Substitutions in a nanobody designed against LAMTOR5

The target is LAMTOR5 from teleost fish, a subunit of the Ragulator complex. The site combines helical segments, strands and their connecting loops, and presents both charged and nonpolar side chains.

Target sequence: MESTLEQHLDDTMKNPAVVGVLCTDQQGHNLGCRGSLSDEHGGVVSVLAKQAAALTRDPTDNPTVCLESESGNILIRSHGTITVAVHKIAS

Starting nanobody sequence: DVQLVESGGGVVQPGGSLRLSCVASGYTSGIALMGWYRQAPGKEREKVAHILSNGNTNYADSAKGRFTISRDESKNTVYLQMNSLRPEDTAAYYCRAIKKYDGKVYWGQGTLVTVSS

Folding the sequences together gives this model.
């Protein structure tokens, strides 16, 4: 449900250390976003998640990609058919 | 850089109303989200409400039905209309803005709201 996803995005943003959130489908289409992450990131986020999965030898392993930079951390993880990216900064 | 300045705080009796204002200045393009947080003495800072660049709003449960976040035409000023105020709403209220892309966070200095008889 679209309203359920919107509520989840808003709930994720309640943590003041979280400054952005993005959900994509398997093709990188934007299913919803808040804050620092937007439509422009959908393709890159989905590709990074797919490439990370290809590195593991265990298909049941669900890796998290962590991009550490001066802008904080972006954590990317797939959950079934969706991929979620969260941008966290030091509070 | 973005500067946020809050105003409108004060002392009010239970059941009263206040309107807080937050004026953003500086490099304000690219703000994706503005919101209000509050911190009561001895408590952690908590979200009250936010407003997205597209105008969509979200409220904490404690604020629903009593508080309204809105934005002026210029999108540089965000308001928090607080109605039916209770003693537990007593706190320092802070304006927050988040930039697109780098996710930089800006806070105001806060405005004090006191609800007491």
């Amino acid at each position: 449900m679209e309203s359920t996803l919107e509520q989840h995005l808003d709930d994720t943003m309640k943590n003041p250390a979280v400054v952005g959130v993005l959900c994509t489908d398997q093709q990188g289409h934007n299913l919803g976003c808040r804050g620092s992450l937007s439509d422009e990131h959908g393709g890159v986020v989905s590709v990074l998640a797919k490439q990370a999965a290809a590195l593991t030898r265990d298909p049941t392993d669900n890796p998290t990609v962590c991009l550490e930079s001066e802008s904080g951390n972006i954590l990317i993880r797939s959950h079934g058919t969706i991929t979620v990216a969260v941008h966290k900064i030091a509070s | 850089d973005v500067q946020l300045v809050e105003s409108g705080g004060g002392v009010v009796q239970p059941g009263g109303s206040l309107r807080l204002s937050c004026v953003a200045s500086g490099y304000t393009s690219g703000i994706a989200l503005m919101g209000w947080y509050r911190q009561a003495p001895g408590k952690e800072r908590e979200k009250v409400a936010h407003i997205l660049s597209n105008g969509n709003t979200n409220y904490a449960d404690s604020a629903k039905g009593r508080f309204t976040i809105s934005r002026d035409e210029s999108k540089n000023t965000v308001y928090l209309q607080m109605n039916s105020l209770r003693p537990e709403d007593t706190a320092a209220y802070y304006c927050r803005a988040i930039k697109k892309y780098d996710g930089k966070v800006y806070w105001g200095q806060g405005t004090l709201v006191t609800v007491s008889s």

All structures and changes in binding described here are computed, not measured. Residues are numbered sequentially along each chain, without an antibody numbering scheme. Each mutant is compared with its parent, the best design up to that point.

In the starting model, binder CDR2 residues H50 and N58 hydrogen-bond to target D10, and L52 rests against target R34. In CDR3, R96 bonds to the backbone of target P16, while I98 and V105 cover target V19. Binder Y101 pairs its backbone with that of target S36 and contacts target E40 and H41.

1. With A to L at position 32 and G to L at position 103, the predicted interaction is weakened. In the parent, A32 of CDR1 lies against target G35, and G103 of CDR3 grazes target V19, S36, H87 and I89. The mutant has no reliable pose, possibly because one or both leucines crowd the interface. The parent is retained.

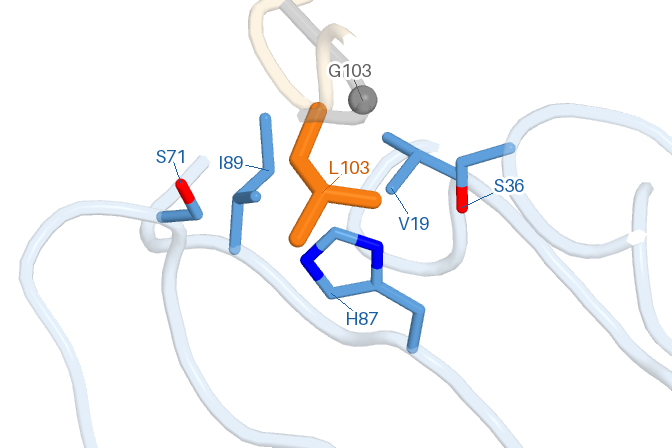
G to L at position 103, overlaid on the parent's pose near target V19, S36, H87 and I89, with the old side chain gray, the new one orange and target residues blue. Throughout, dashed lines are the polar contacts of just the one model drawn; the discussion ignores those that don't recur across predictions.

2. The sequence containing L to I at position 52 and G to F at position 103 is predicted to bind more loosely. Isoleucine changes the branching of the side chain against target R34, and phenylalanine adds a rigid ring near target V19 and I89. Either might fit poorly, but no dependable pose emerges to distinguish them. Neither is kept.

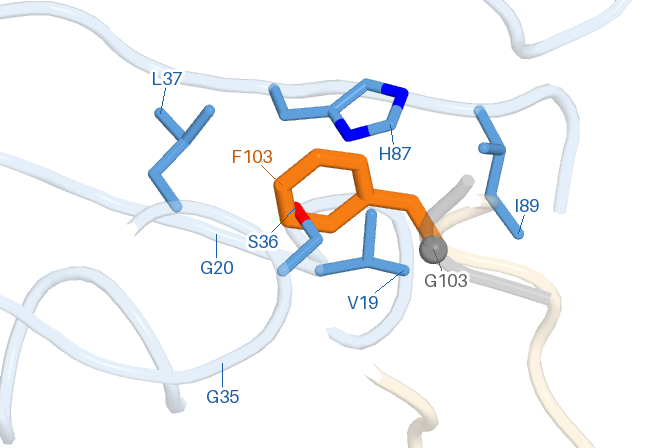
G to F at position 103, overlaid on the parent's pose near target V19, S36, H87 and I89.

3. The binder bearing K to N at position 100 and D to Q at position 102 is modelled to engage the target less tightly than the parent does. Both CDR3 residues lose their charge, and the mutant cannot be placed with confidence. The parent's faint contacts, K100 near target S36 and D102 near target S71, do not explain the loss. The parent stands.

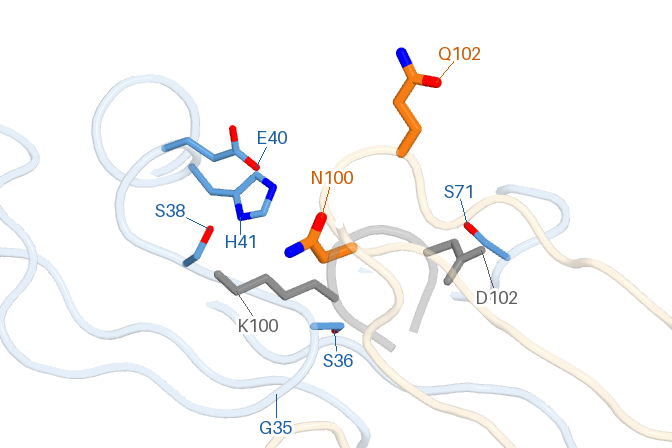
K to N at position 100 and D to Q at position 102, with target S36, S38 and S71.

4. After L to E at position 52 and N to R at position 56, the binder is expected to bind tighter. E52 turns simple packing on target R34 into a salt bridge. Position 56, previously without a steady contact, now forms a salt bridge with target E6 and packs on R34 despite their like charges. The charge pairing plausibly outweighs lost packing on target K14, P16 and V19. This mutant becomes the parent.

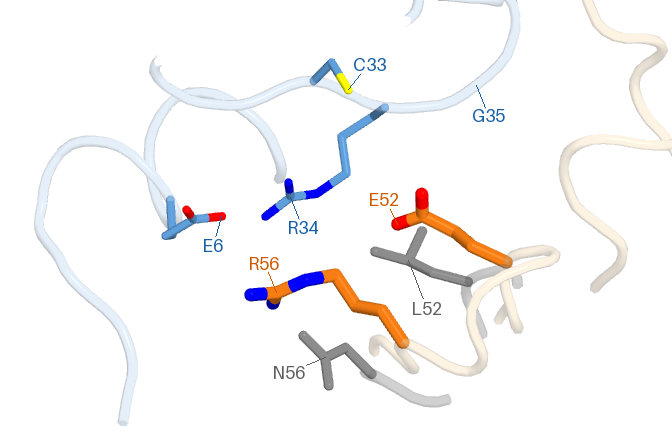
L to E at position 52 and N to R at position 56, with target E6 and R34.

5. With Y to R at position 101 and V to W at position 105, the predicted interaction is greatly weakened, and no reliable pose remains. In the parent, Y101 hydrogen-bonds to target E40 and packs on E40 and H41, while V105 touches target I89. Arginine may be a poor replacement for the ring, or tryptophan may not fit this parent. Both are discarded.

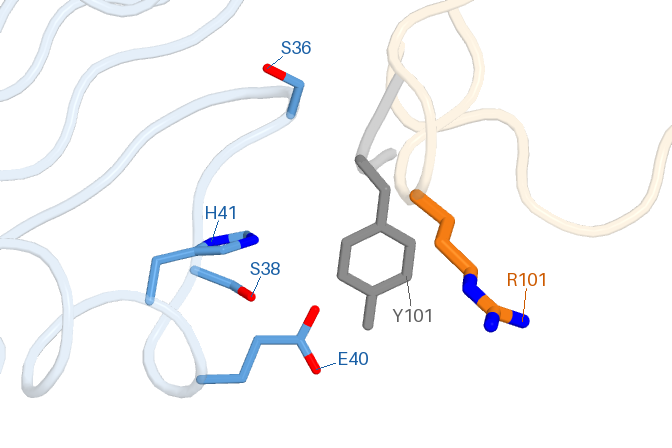
Y to R at position 101, with target S36, E40 and H41.

6. The sequence containing I to Y at position 98 and G to Q at position 103 is predicted to bind about as tightly as the parent. Y98 extends its packing from target V19 to S36 and I89, and Q103 hydrogen-bonds to target S71, so position 103 can accept a larger residue. However, the pose shifts and the salt bridges to target R34 and E6 disappear, which may cancel the gains. The parent is unchanged.

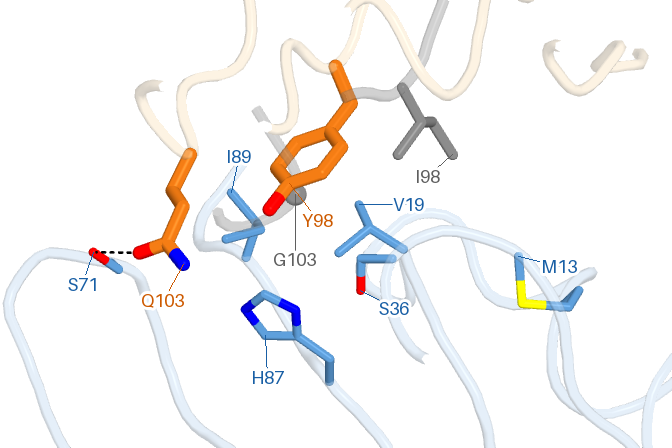
I to Y at position 98 and G to Q at position 103, with target V19, S36, S71 and I89.

7. The binder bearing R to N at position 56 and K to G at position 99 is modelled to engage the target far less tightly, with no trustworthy pose. Asparagine cannot keep the salt bridge to target E6. K99 only brushes target S36, but glycine there may loosen CDR3. Neither substitution is carried forward.

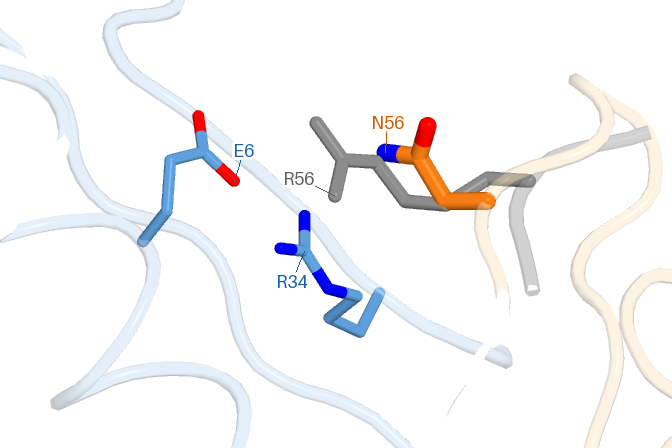
R to N at position 56, with target E6 and R34.

8. After E to L at position 52 and N to A at position 58, the binder is expected to bind much more loosely, and its placement is uncertain. Leucine cannot form the salt bridge to target R34, and alanine lacks the amide that bonds to target D10. Removing E52 may also leave the repulsion between binder R56 and target R34 unbalanced. The parent is retained.

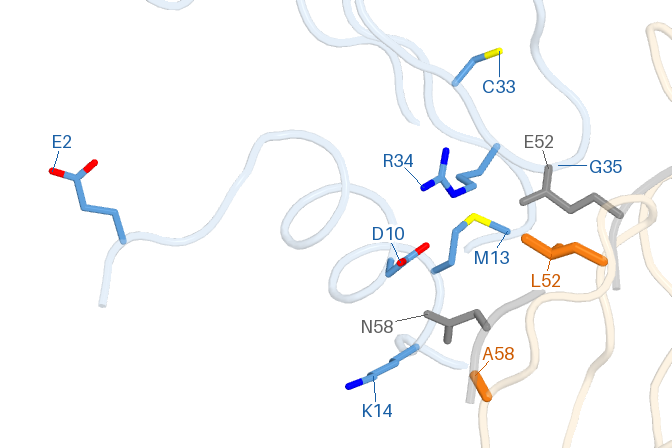
E to L at position 52 and N to A at position 58, with target D10 and R34.

9. With D to V at position 102 and V to W at position 105, the predicted interaction is greatly strengthened. V102 hydrogen-bonds through its backbone to target S71, which D102 only grazed. W105 spreads over target E70, S71 and G72 as well as I89, a surface that seems to suit a broad ring. The pose shifts: framework Y37 and K47 bond to the backbone of target P16 and M13, respectively, while both CDR2 salt bridges and the bond from R96 to target P16 are lost. W105 also appears in mutant 5, so its value probably depends on its neighbors. This mutant becomes the parent.

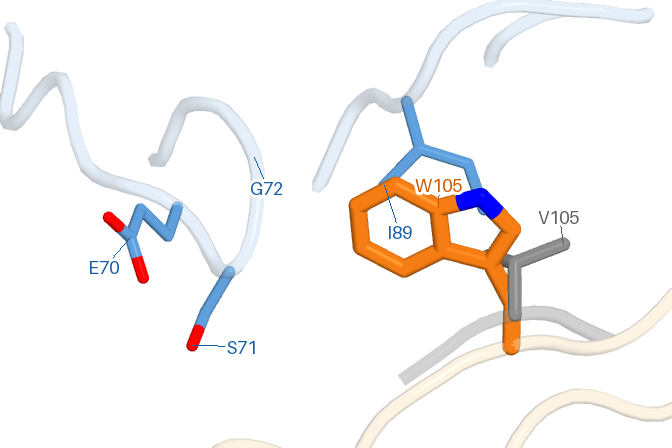
V to W at position 105, with target E70, S71, G72 and I89 and the earlier binder overlaid on the mutant's pose.

10. The sequence containing V to G at position 102 and W to R at position 105 is predicted to bind far more loosely. G102 loses the bond to target S71. R105 still touches target I89 and bonds to the backbone of E70, but no longer covers the E70–G72 loop. Binder Y101 also loses its hold on target H41. Reduced packing and a more flexible CDR3 are plausible causes, and the parent stays.

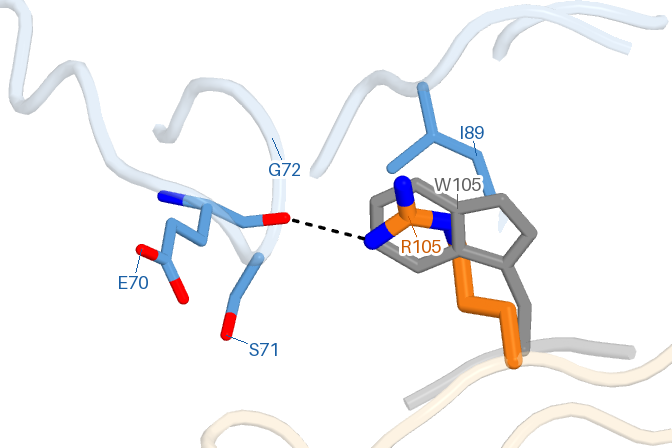
W to R at position 105, with target E70, S71, G72 and I89.

11. The binder bearing R to Y at position 96 and I to F at position 98 is modelled to engage the target far less tightly and has no dependable pose. In the parent, R96 packs on target I89 and bonds to the backbone of A90, while I98 covers target V19. An earlier parent tolerates a ring at 98 in mutant 6, which casts some suspicion on the loss of arginine. Both substitutions are dropped.

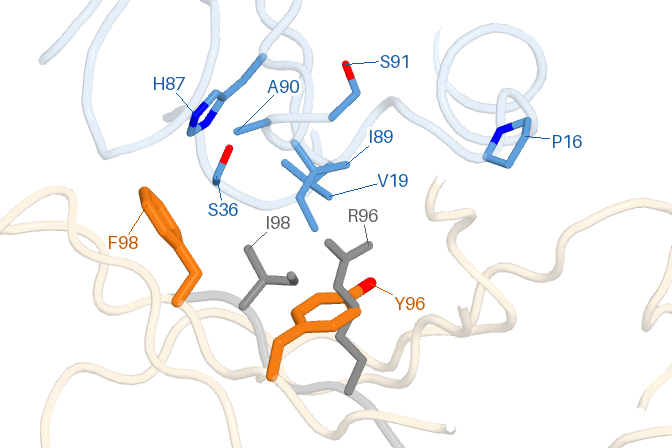
R to Y at position 96 and I to F at position 98, with target V19, I89 and A90.

12. After E to I at position 52 and K to I at position 99, the binder is expected to bind much more loosely, without a reliable pose. The parent's E52 packs on target R34 and G35 and bonds to the G35 backbone, which an isoleucine side chain cannot do. K99 has little target contact but may support the loop. The parent is kept.

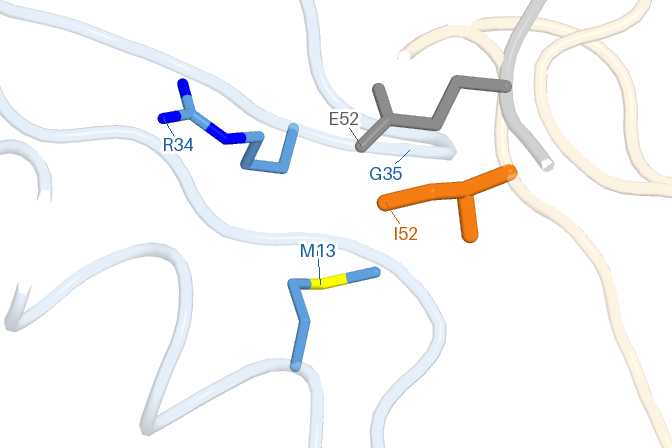
E to I at position 52, with target R34 and G35.

13. With R to A at position 56 and Y to E at position 101, the predicted interaction is roughly preserved. E101 keeps the backbone pairing with target S36 but loses the tyrosine's packing on target L37, H41, S71, I74 and H87. A56 scarcely reaches target R34, and binder E52 regains its salt bridge there. Relief of the like-charge contact may offset the lost packing. The parent is not replaced.

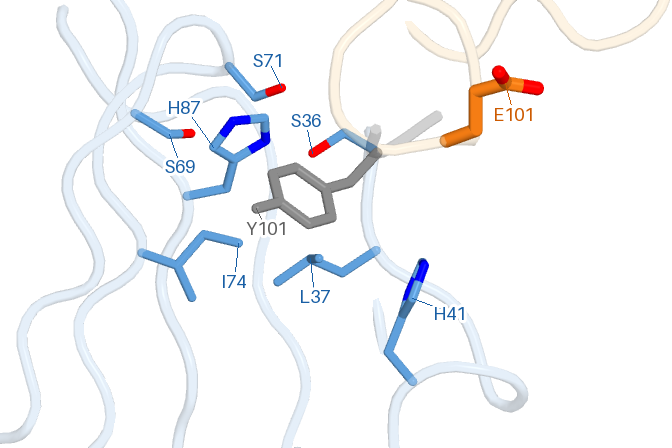
Y to E at position 101, with target S36, L37, H41, I74 and H87.

14. The sequence containing N to R at position 58 and Y to R at position 59 is predicted to bind with about unchanged tightness. R58 keeps the bond to the backbone of target D10 and the packing on M13, and adds contact with the like-charged target K14. R59 loses the tyrosine's faint contact with K14. Conserved contacts at 58 may explain the tolerance. The parent stands.

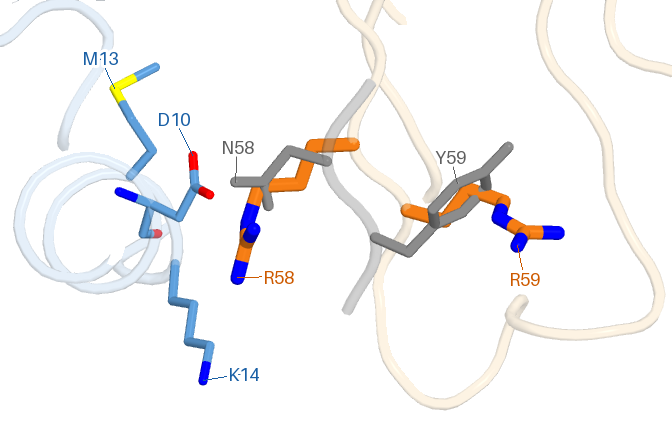
N to R at position 58 and Y to R at position 59, with target D10, M13 and K14.

15. The binder bearing Y to G at position 59 and Y to M at position 101 is modelled to engage the target far less tightly. M101 retains target S36, L37, H41 and I74 but loses S71 and H87, and G59 still only grazes target K14. Mutant 13 gives up more packing at 101 without a net cost, so these contacts alone do not explain the result. Glycine may destabilize CDR2. Neither substitution is kept.

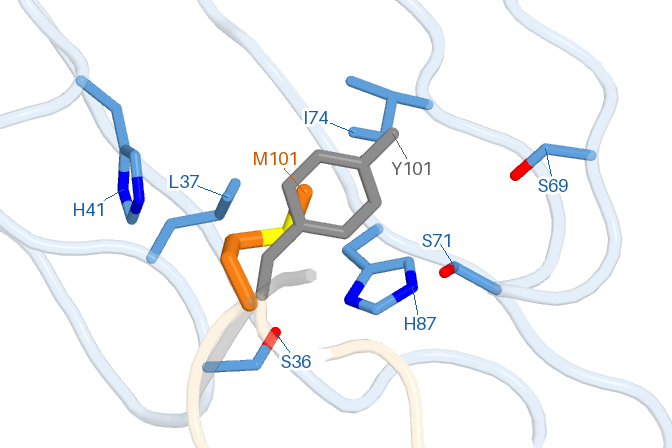
Y to M at position 101, with target S36, L37, H41, I74 and H87.

16. After A to G at position 32 and K to L at position 100, the binder is expected to bind much more loosely and cannot be placed confidently. Both original residues only brush target G35 and S36, so an effect on the binder's own loops is possible. The parent is retained.

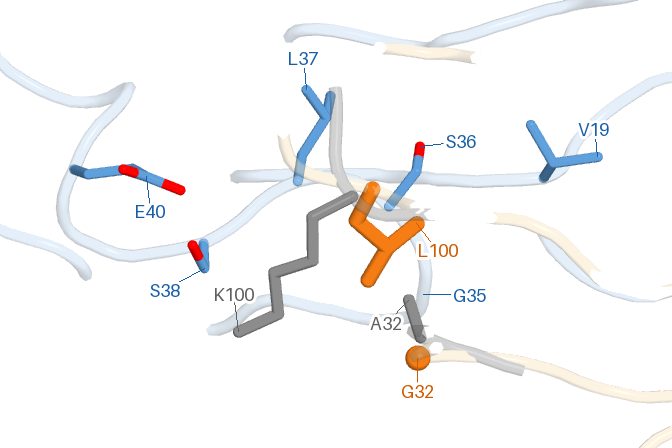
K to L at position 100 and A to G at position 32, overlaid on the parent's pose near target G35, S36 and S38.

17. With R to L at position 96 and K to R at position 100, the predicted interaction is greatly weakened. L96 loses target I89 and A90 and only grazes V19. R100 gains a bond to the backbone of target G35, but framework W107 leaves target S91. As in mutant 11, the reach and hydrogen bonding of R96 appear hard to replace. The parent stays.

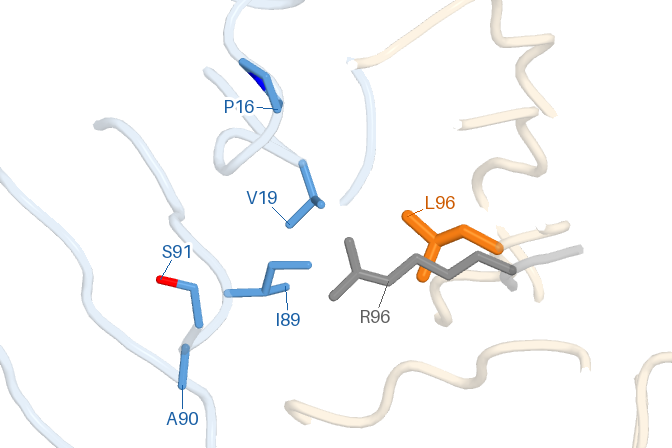
R to L at position 96, with target V19, I89, A90 and S91.

18. The sequence containing K to F at position 100 and G to R at position 103 is predicted to bind far more loosely. F100 packs on target S36, while R103, like the glycine, scarcely touches target S71. Binder Y101 gains target E40 but loses L37 and its backbone bond to H41, suggesting that CDR3 is unfavorably reseated. Both substitutions are discarded.

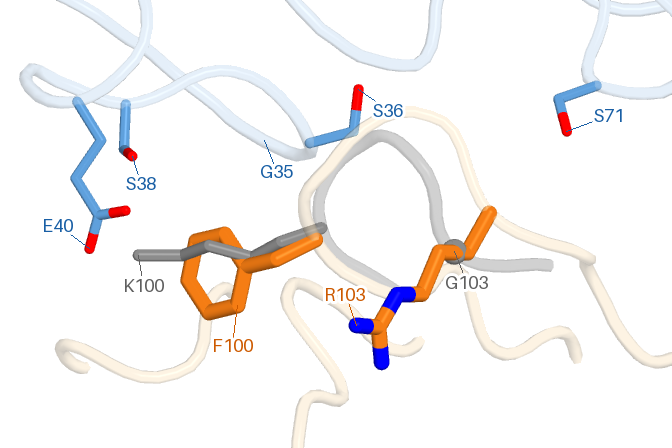
K to F at position 100 and G to R at position 103, with target S36, E40 and S71.

The best design overall is mutant 9, which carries E52, R56, V102 and W105. It is predicted to bind far more tightly than the starting nanobody, with a confidently modelled interface.

Final sequence: DVQLVESGGGVVQPGGSLRLSCVASGYTSGIALMGWYRQAPGKEREKVAHIESNGRTNYADSAKGRFTISRDESKNTVYLQMNSLRPEDTAAYYCRAIKKYVGKWYWGQGTLVTVSS

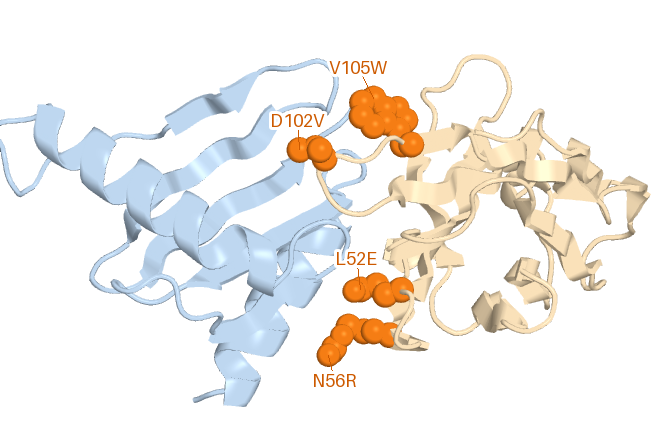
The final complex, with the target pale blue, the binder pale orange and side chains that differ from the start as orange spheres.

Because every mutant carries paired substitutions, preferences at single positions remain inferences. In CDR3, the predictions favor a broad ring at 105 over target E70–G72 and I89, together with valine at 102 beside target S71. They also favor arginine at 96 reaching target A90 and a hydrophobic residue at 98 on target V19. Position 101 pairs its backbone with target S36, and tyrosine there packs widely, although glutamate is tolerated alongside A56.

In CDR2, the predictions favor glutamate at 52 beside target R34 and G35, and a hydrogen-bond donor at 58 for target D10, while R56 appears negotiable in the final pose. Framework Y37, K47 and W107 contact target P16, M13 and S91, and D61 forms a salt bridge with target K14. The predictions argue against nonpolar residues at 52, replacing R96, and introducing glycine into the CDRs. Every mutant that alters K99 or K100 also fares worse, so light target contact does not mark a position as free to change.